Designing a minibinder against a Clostridium phage repressor protein

The target was a phage repressor protein from Clostridium, possibly a single domain of it.

Target sequence: MTVSKTLKYERLKRGMTQKEFAKLLETDRGSIAHYENGRIPLPATLKKFSDKLDVDLAKALMEGDM

Starting binder sequence: MSGLIEEIKELQEKVKERFRLIVVIKVSDSLGPEYRAQAREAMALGKEYEAFLKNPDPEVARDLIERYKNVKENLDKIIEADKKEKAKAKKAQ

Predicted complex (target, then binder):
Amino acid sequence: MTVSKTLKYERLKRGMTQKEFAKLLETDRGSIAHYENGRIPLPATLKKFSDKLDVDLAKALMEGDM
Amino acid sequence: MSGLIEEIKELQEKVKERFRLIVVIKVSDSLGPEYRAQAREAMALGKEYEAFLKNPDPEVARDLIERYKNVKENLDKIIEADKKEKAKAKKAQ
Repeated sequence: MTVSKTLKYERLKRGMTQKEFAKLLETDRGSIAHYENGRIPLPATLKKFSDKLDVDLAKALMEGDM
Repeated sequence: MSGLIEEIKELQEKVKERFRLIVVIKVSDSLGPEYRAQAREAMALGKEYEAFLKNPDPEVARDLIERYKNVKENLDKIIEADKKEKAKAKKAQ
């Protein structure tokens, strides 16, 4: 799964809106919308999201749409 | 053919290791455009590799090898540039 698909999956698995997910990840809803549409988070942001979700998002950078 | 595939797999692991390091050390935002370019190329290469496995072709394999090497080299440059940038910032304190 790509980073964008992984983030969306993690949000939906938790039953959250983009606004609620943004609060969890300490970012804004607009940014979440962009990441779910394919924007690649910067390294520091990706580290923060990985830690908060306990998911290796760096690995997702190498994964295709599968 | 099996040697070419093994080389691709080795390069994929080396590229993955570099992306993990980039994230762990929180590579500077100033290198964001360079990082994103390599991330997009790595994702494209992953899709092309999956397609290649369905119908292997040595010419495609050699293209993948070259492009994976290029990603690895560019990620090494990003890591080195970040190291120099952070060292310079520390001396300025």

All structures and outcomes here were computed, and no measurement of affinity backs them.

The first variant, Y35A+A39V+R40Q, left predicted binding about unchanged. Binder Y35, on helix 2, had covered target I40, L42, P43 and L61 and hydrogen-bonded to the backbone of target P41, whereas alanine reached only P43. Binder positions 39 and 40 both left target I40, with V39 meeting target L61 instead. The binder also shifted its pose, which may have offset the losses. The starting design remained the parent sequence, on which the next swap was made.

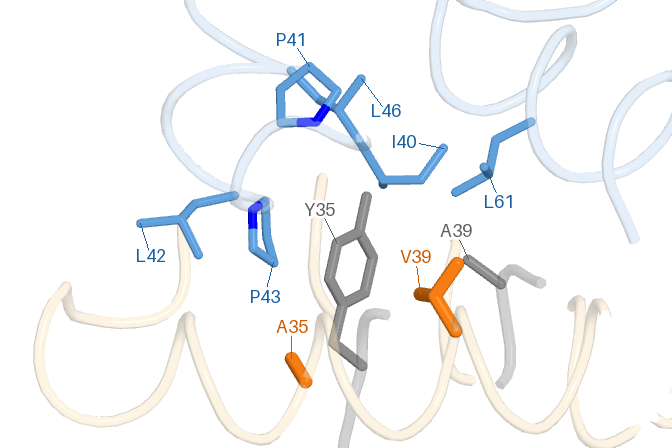
Y35A and A39V beside target I40, L42, P43 and L61, with old side chains in gray, new ones in orange and target residues in blue. Throughout, dashed lines are the polar contacts of just the one model drawn; some don't hold up in repeat predictions, and the text doesn't count them.

Against the parent sequence, V27M was computed to be strongly negative for binding. Binder V27, in the loop after helix 1, had rested on target P43. With methionine there, no reliable complex emerged, so the new contacts could not be read. The longer side chain may not have fitted against the proline ring.

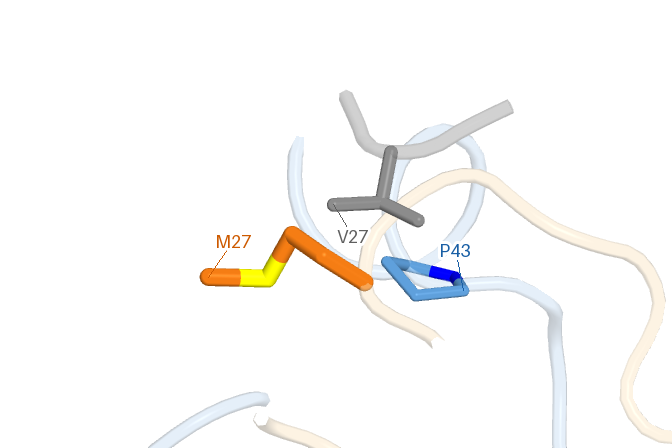
V27M beside target P43.

With V27Y, predicted affinity worsened sharply. Once more the binder could not be placed on the target with confidence. The failure of both a flexible side chain and an aromatic one suggested that the space beside target P43 suited something as compact as valine.

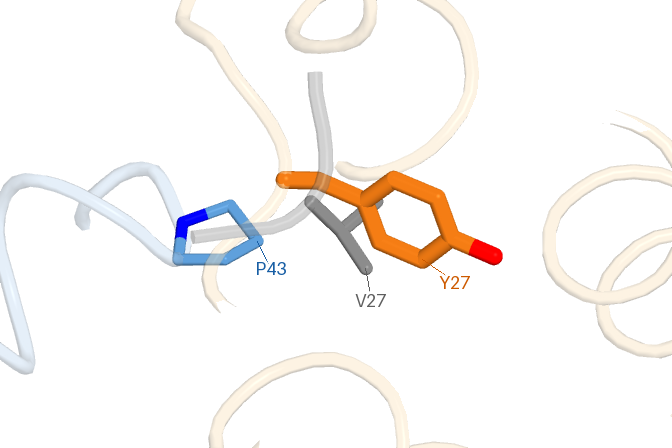
V27Y beside target P43.

M43Q was predicted to bind far more tightly than the parent sequence, and it was carried forward. Binder M43, on helix 2, had leaned on target I40, while glutamine only grazed target T2, I40 and L61 through G64. Elsewhere, binder Q12 and A42 gained contact with target M62, and binder K16 with target K59. The benefit may have come from a better seating of this design as a whole, since the glutamine's own contacts did not explain it.

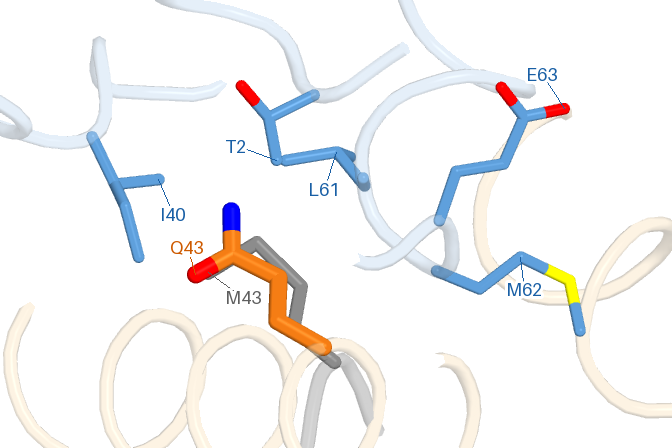
M43Q among target T2, I40, L61, M62 and E63.

As a variant of the new parent sequence, R36L was modelled as an about equally effective binder. Binder R36, on helix 2, had hydrogen-bonded to the backbone of target I40 but lay near the like charge of target R39. Leucine kept the packing against target I40 and L42 while removing both the bond and the repulsion, effects that may have cancelled.

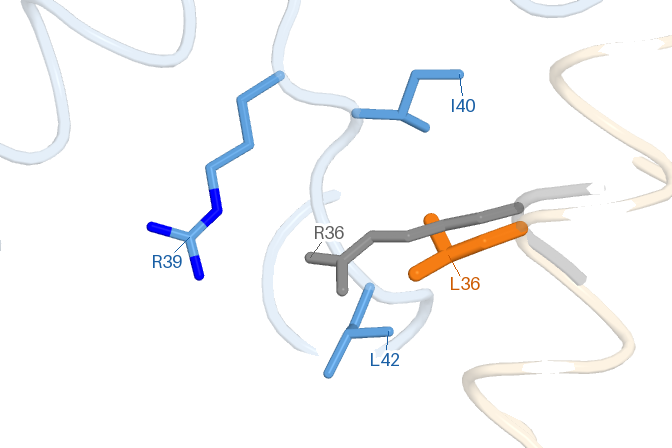
R36L with target R39, I40 and L42.

V24K+E50K strengthened predicted binding, and both swaps entered the parent sequence. Binder position 24, on helix 1, only brushed target K47 before and after. On helix 2, binder E50 had scarcely reached target M66, whereas K50 packed against it and formed a salt bridge with target E63. A positive charge facing the target's acidic tail was the likelier source of the gain, although neither swap was tested alone.

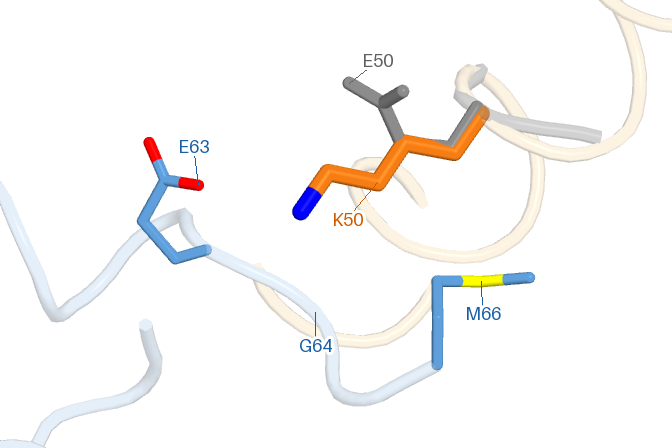
E50K with target E63, G64 and M66.

The computed effect of V23I+K26E+K47R on binding was negative. Binder position 23, on helix 1, still met target L46, K47 and A58, and loop position 26 still met target A44 and K47. The binder's own K47, on helix 2, lost its contact with target M66 on becoming arginine, and binder A42 came away from target M62. The bulkier isoleucine might have nudged the helices, but no single swap could be blamed.

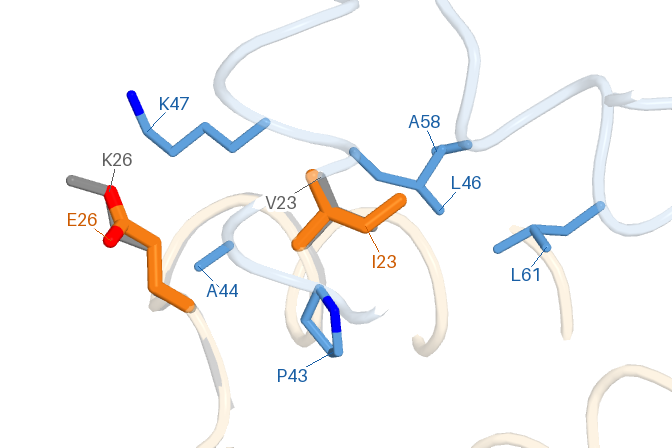
V23I and K26E with target A44, L46, K47 and A58.

With K16L+K26E+Y35F, predicted affinity improved, and all three swaps were kept. Binder L16, on helix 1, lay against target K59 and M62 as the lysine had, and binder E26 retained target A44 and K47. Lacking the tyrosine hydroxyl, binder F35 gave up the hydrogen bond to target P41, and it traded target I40 for L46 while holding L42, P43 and L61. Binder K47 gained target D65, though binder V23 lost target A58 and binder A42 lost target M62. More hydrophobic side chains at 16 and 35 plausibly suited these largely nonpolar contacts, but their contributions were not separated.

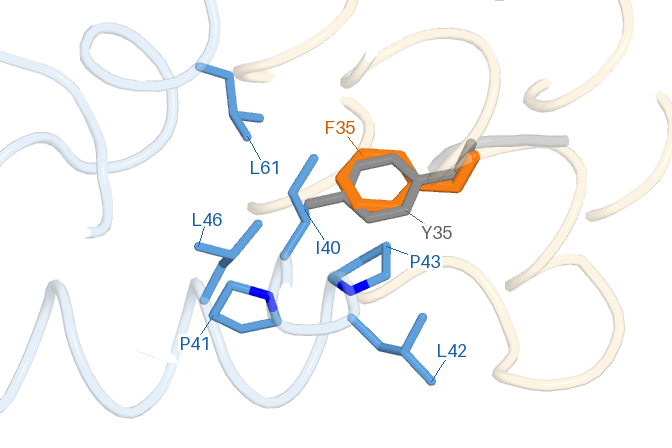
Y35F among target I40, P41, L42, P43, L46 and L61.

E26Q+A42V+K47R was probably indistinguishable from the parent sequence in predicted binding. Binder Q26 kept the contacts with target A44 and K47, and binder R47 kept those with target G64, D65 and M66. On helix 2, valine at 42 turned a glancing contact with target M62 into real packing, without a net benefit.

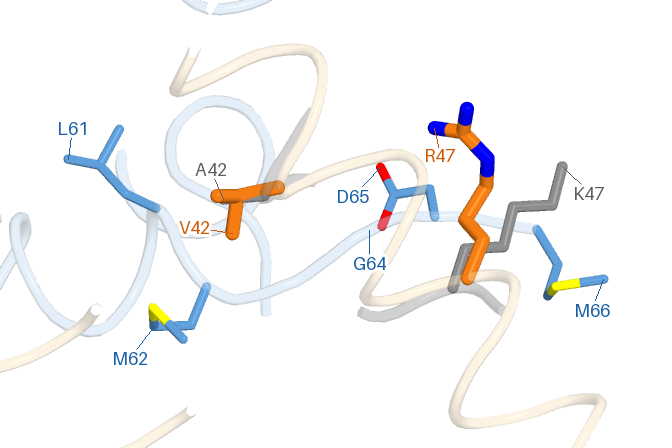
K47R and A42V with target L61, M62, G64, D65 and M66.

As a variant of the parent sequence, K47R+L53K+K88A was expected to bind about equally well. Binder R47 stayed on target G64 and D65 but let go of M66. Binder positions 53, on helix 2, and 88, on helix 3, made no lasting contact with the target in either form, which fitted the neutral result.

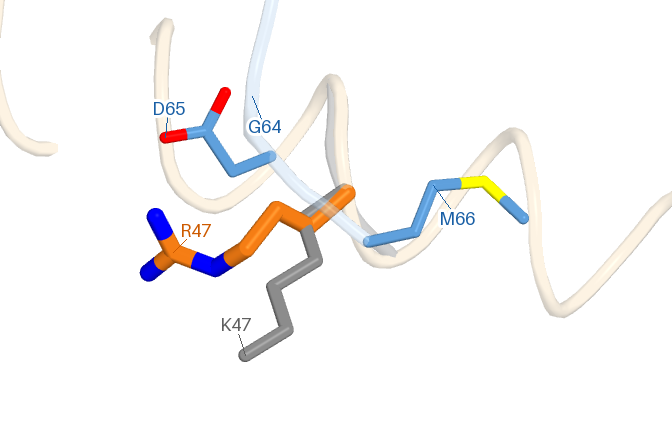
K47R with target G64, D65 and M66.

K24R left modelled binding essentially unchanged. Lysine and arginine carry the same charge, and both merely skimmed target K47, so the swap had little to alter at the rim of the interface.

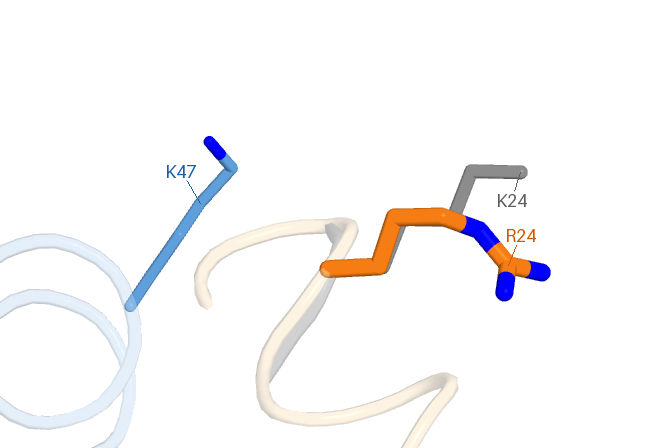
K24R near target K47.

Computed against the parent sequence, E26K+R36Q was flat for binding. Binder Q36 preserved the backbone hydrogen bond to target I40 and the packing on I40 and L42, without placing a positive charge near target R39. Binder position 26 met target A44 and K47 despite the charge reversal, which suggested that packing mattered more there than charge.

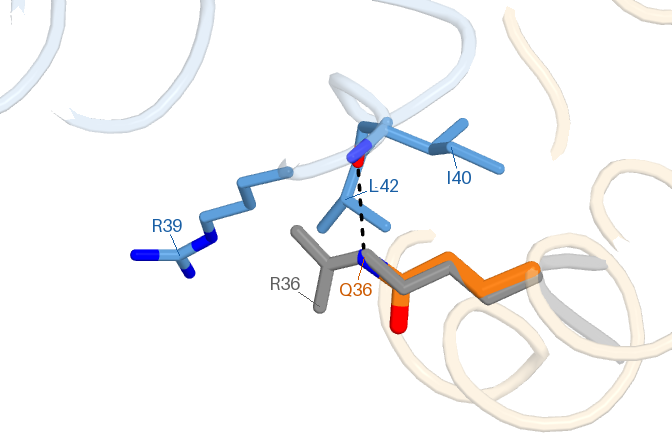
R36Q with target R39, I40 and L42.

With K50R+K54P, predicted affinity was maintained. Binder R50 kept the salt bridge to target E63 and the contact with M66, and added a hydrogen bond to the backbone of target G64. Proline at binder position 54 lost only a faint contact with target M66. Either positive residue seemed to serve at 50, and the extra bond brought no evident gain in this pairing.

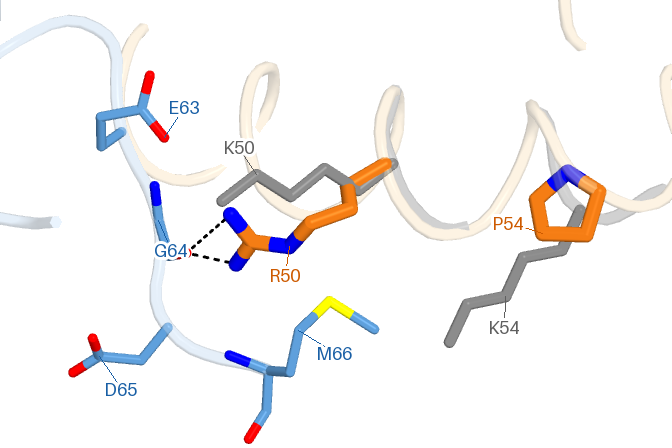
K50R and K54P with target E63, G64, D65 and M66.

A42L was predicted to bind more loosely than the parent sequence. Binder A42 had lain just within reach of target L61 and M62. Leucine packed against M62, but binder F19 lost that same residue, binder K47 lost target G64, and the salt bridge from binder K50 to target E63 broke. Since valine had been tolerated, leucine was probably large enough to displace its neighbors, making one new contact at the expense of established ones.

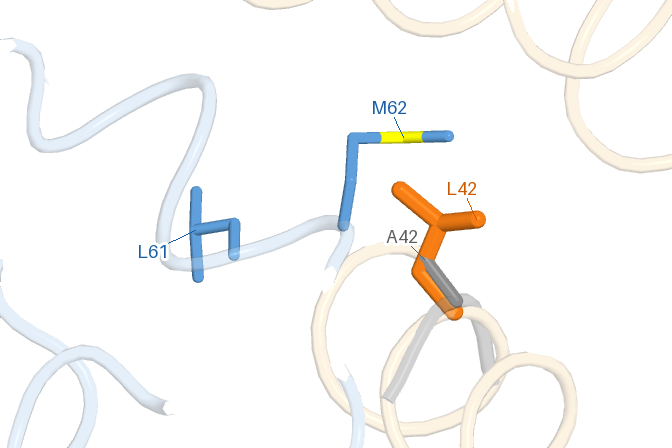
A42L with target L61 and M62.

As a variant of the parent sequence, R36Q+Q43M was modelled as a comparable binder. Binder Q36 again held the backbone of target I40, and the restored binder M43 packed on target I40 and E63. The contacts did not explain why undoing the earlier large gain cost so little. The value of glutamine at 43 apparently depended on the surrounding sequence.

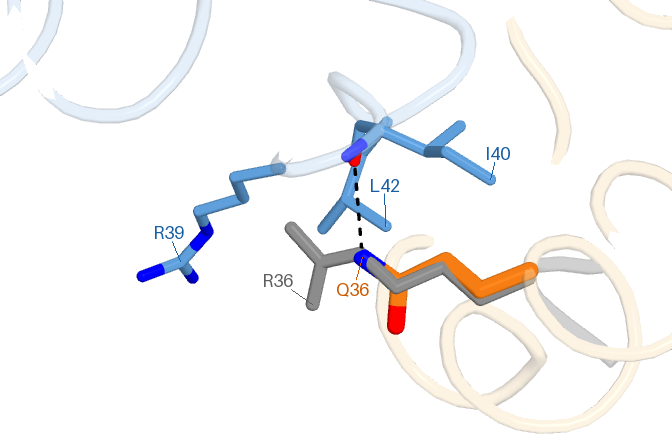
R36Q beside target R39, I40 and L42.

F35L+A39W greatly weakened predicted binding. Binder F35 had spanned target L42, P43, L46 and L61, and leucine retained only P43. Tryptophan at binder position 39, where alanine had touched just target I40, spread over I40 through P43 as well as L46 and L61, while binder K47 lost target D65. Covering the same patch from another position was evidently no substitute, though the loss of the ring at 35 could not be separated from the added bulk at 39.

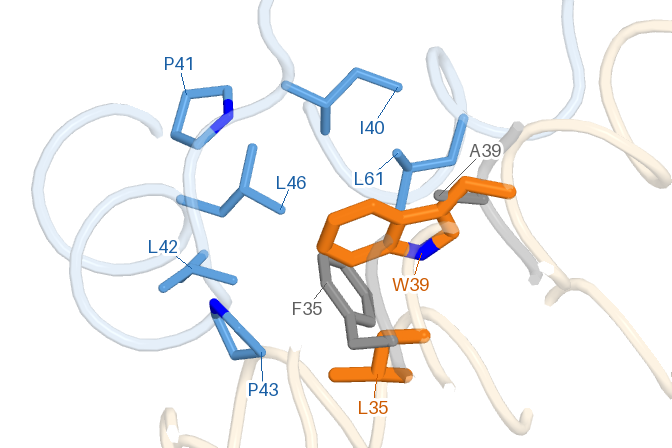
F35L and A39W among target I40, P41, L42, P43, L46 and L61.

The computed outcome of R36H+K54E was flat for binding. Histidine at binder position 36 kept the hydrogen bond to the target I40 backbone and the packing on I40 and L42, further evidence of a permissive site. Binder position 54 stayed at the fringe of target M66 with either charge.

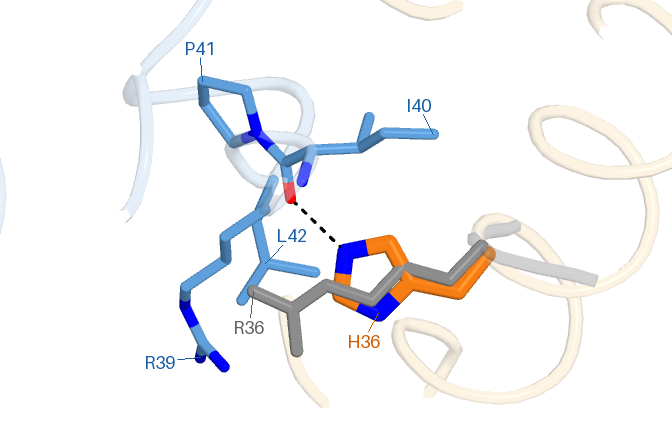
R36H with target R39, I40, P41 and L42.

With K24N+F35S+Q43E, expected affinity worsened greatly. Binder positions 24 and 43 had only marginal contacts before and after, but serine at 35 abandoned the hydrophobic patch and hardly reached even target P43. That loss was a likely cause, although binder E43 also brought a negative charge near the target's acidic tail. Alanine at 35 had been tolerated alongside V39 in a shifted pose, so the cost of a small residue there probably depended on context.

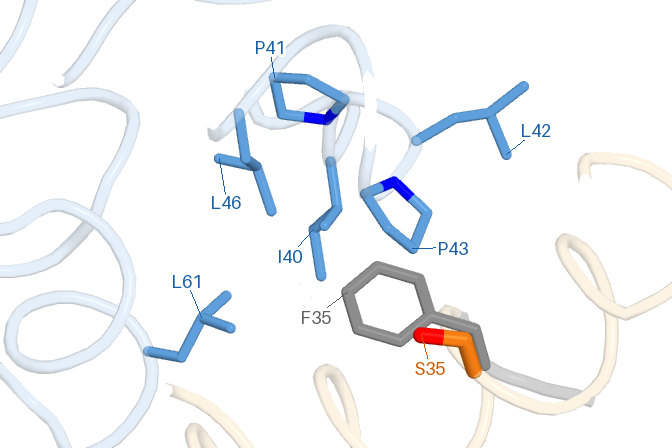
F35S among target I40, P41, L42, P43, L46 and L61.

L16K+E26G was predicted to bind far more loosely than the parent sequence. Binder K16 kept target M62 but lost K59, and glycine at 26 only grazed target P43 and A44, no longer reaching target K47. Binder K47 also lost target G64 and D65, although binder V23 regained target A58. Lysine at 16 had served in earlier parent sequences, which cast suspicion on glycine, with its missing side chain and greater flexibility, but the pair was not split.

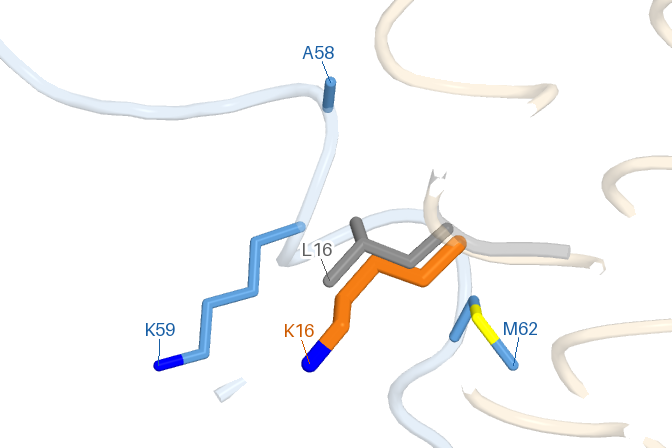
L16K with target A58, K59 and M62.

The best design overall therefore carried K16L+V24K+K26E+Y35F+M43Q+E50K. It was predicted to bind far better than the starting design, with a confidently modelled interface.

Final binder sequence: MSGLIEEIKELQEKVLERFRLIVKIEVSDSLGPEFRAQAREAQALGKEYKAFLKNPDPEVARDLIERYKNVKENLDKIIEADKKEKAKAKKAQ

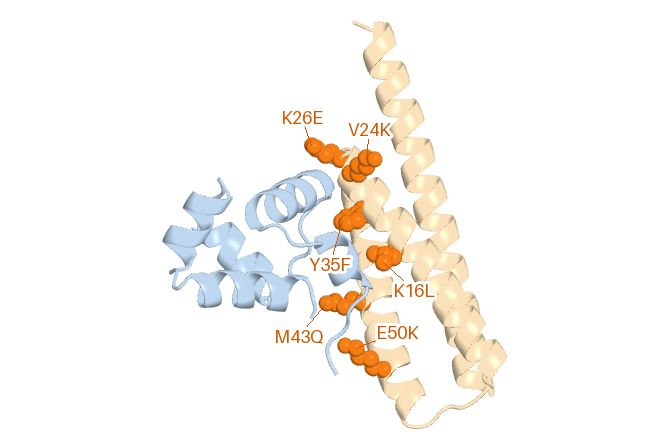
The whole final complex, with the target in pale blue, the binder in pale orange and side chains that differ from the start as orange spheres.

The predictions favored a binder that covered the hydrophobic surface of target I40, L42, P43, L46, L61 and M62. On binder helix 1, Q12, V15, L16 and F19 gathered around target M62, I22 and V23 met target P43 and L46 respectively, and R20 formed a salt bridge with target D56, though of these only 16 and 23 were varied. In the binder's loop, the models preferred compact valine at 27 and a long side chain at 26, whether positive, negative or neutral.

On binder helix 2, they favored an aromatic ring at 35, small residues at 39 and 42, and lysine or arginine at 50 to pair with target E63, with binder K47 lying along the same tail. Binder position 36 accepted varied side chains that packed on target I40 and L42, and glutamine at 43 helped greatly in one background but seemed dispensable in another. The predictions argued against larger residues at binder position 27 and leucine at 42. Less certainly, because these came in combination with other swaps, they also argued against isoleucine at 23, glycine at 26, leucine or serine at 35, tryptophan at 39 and glutamate at 43.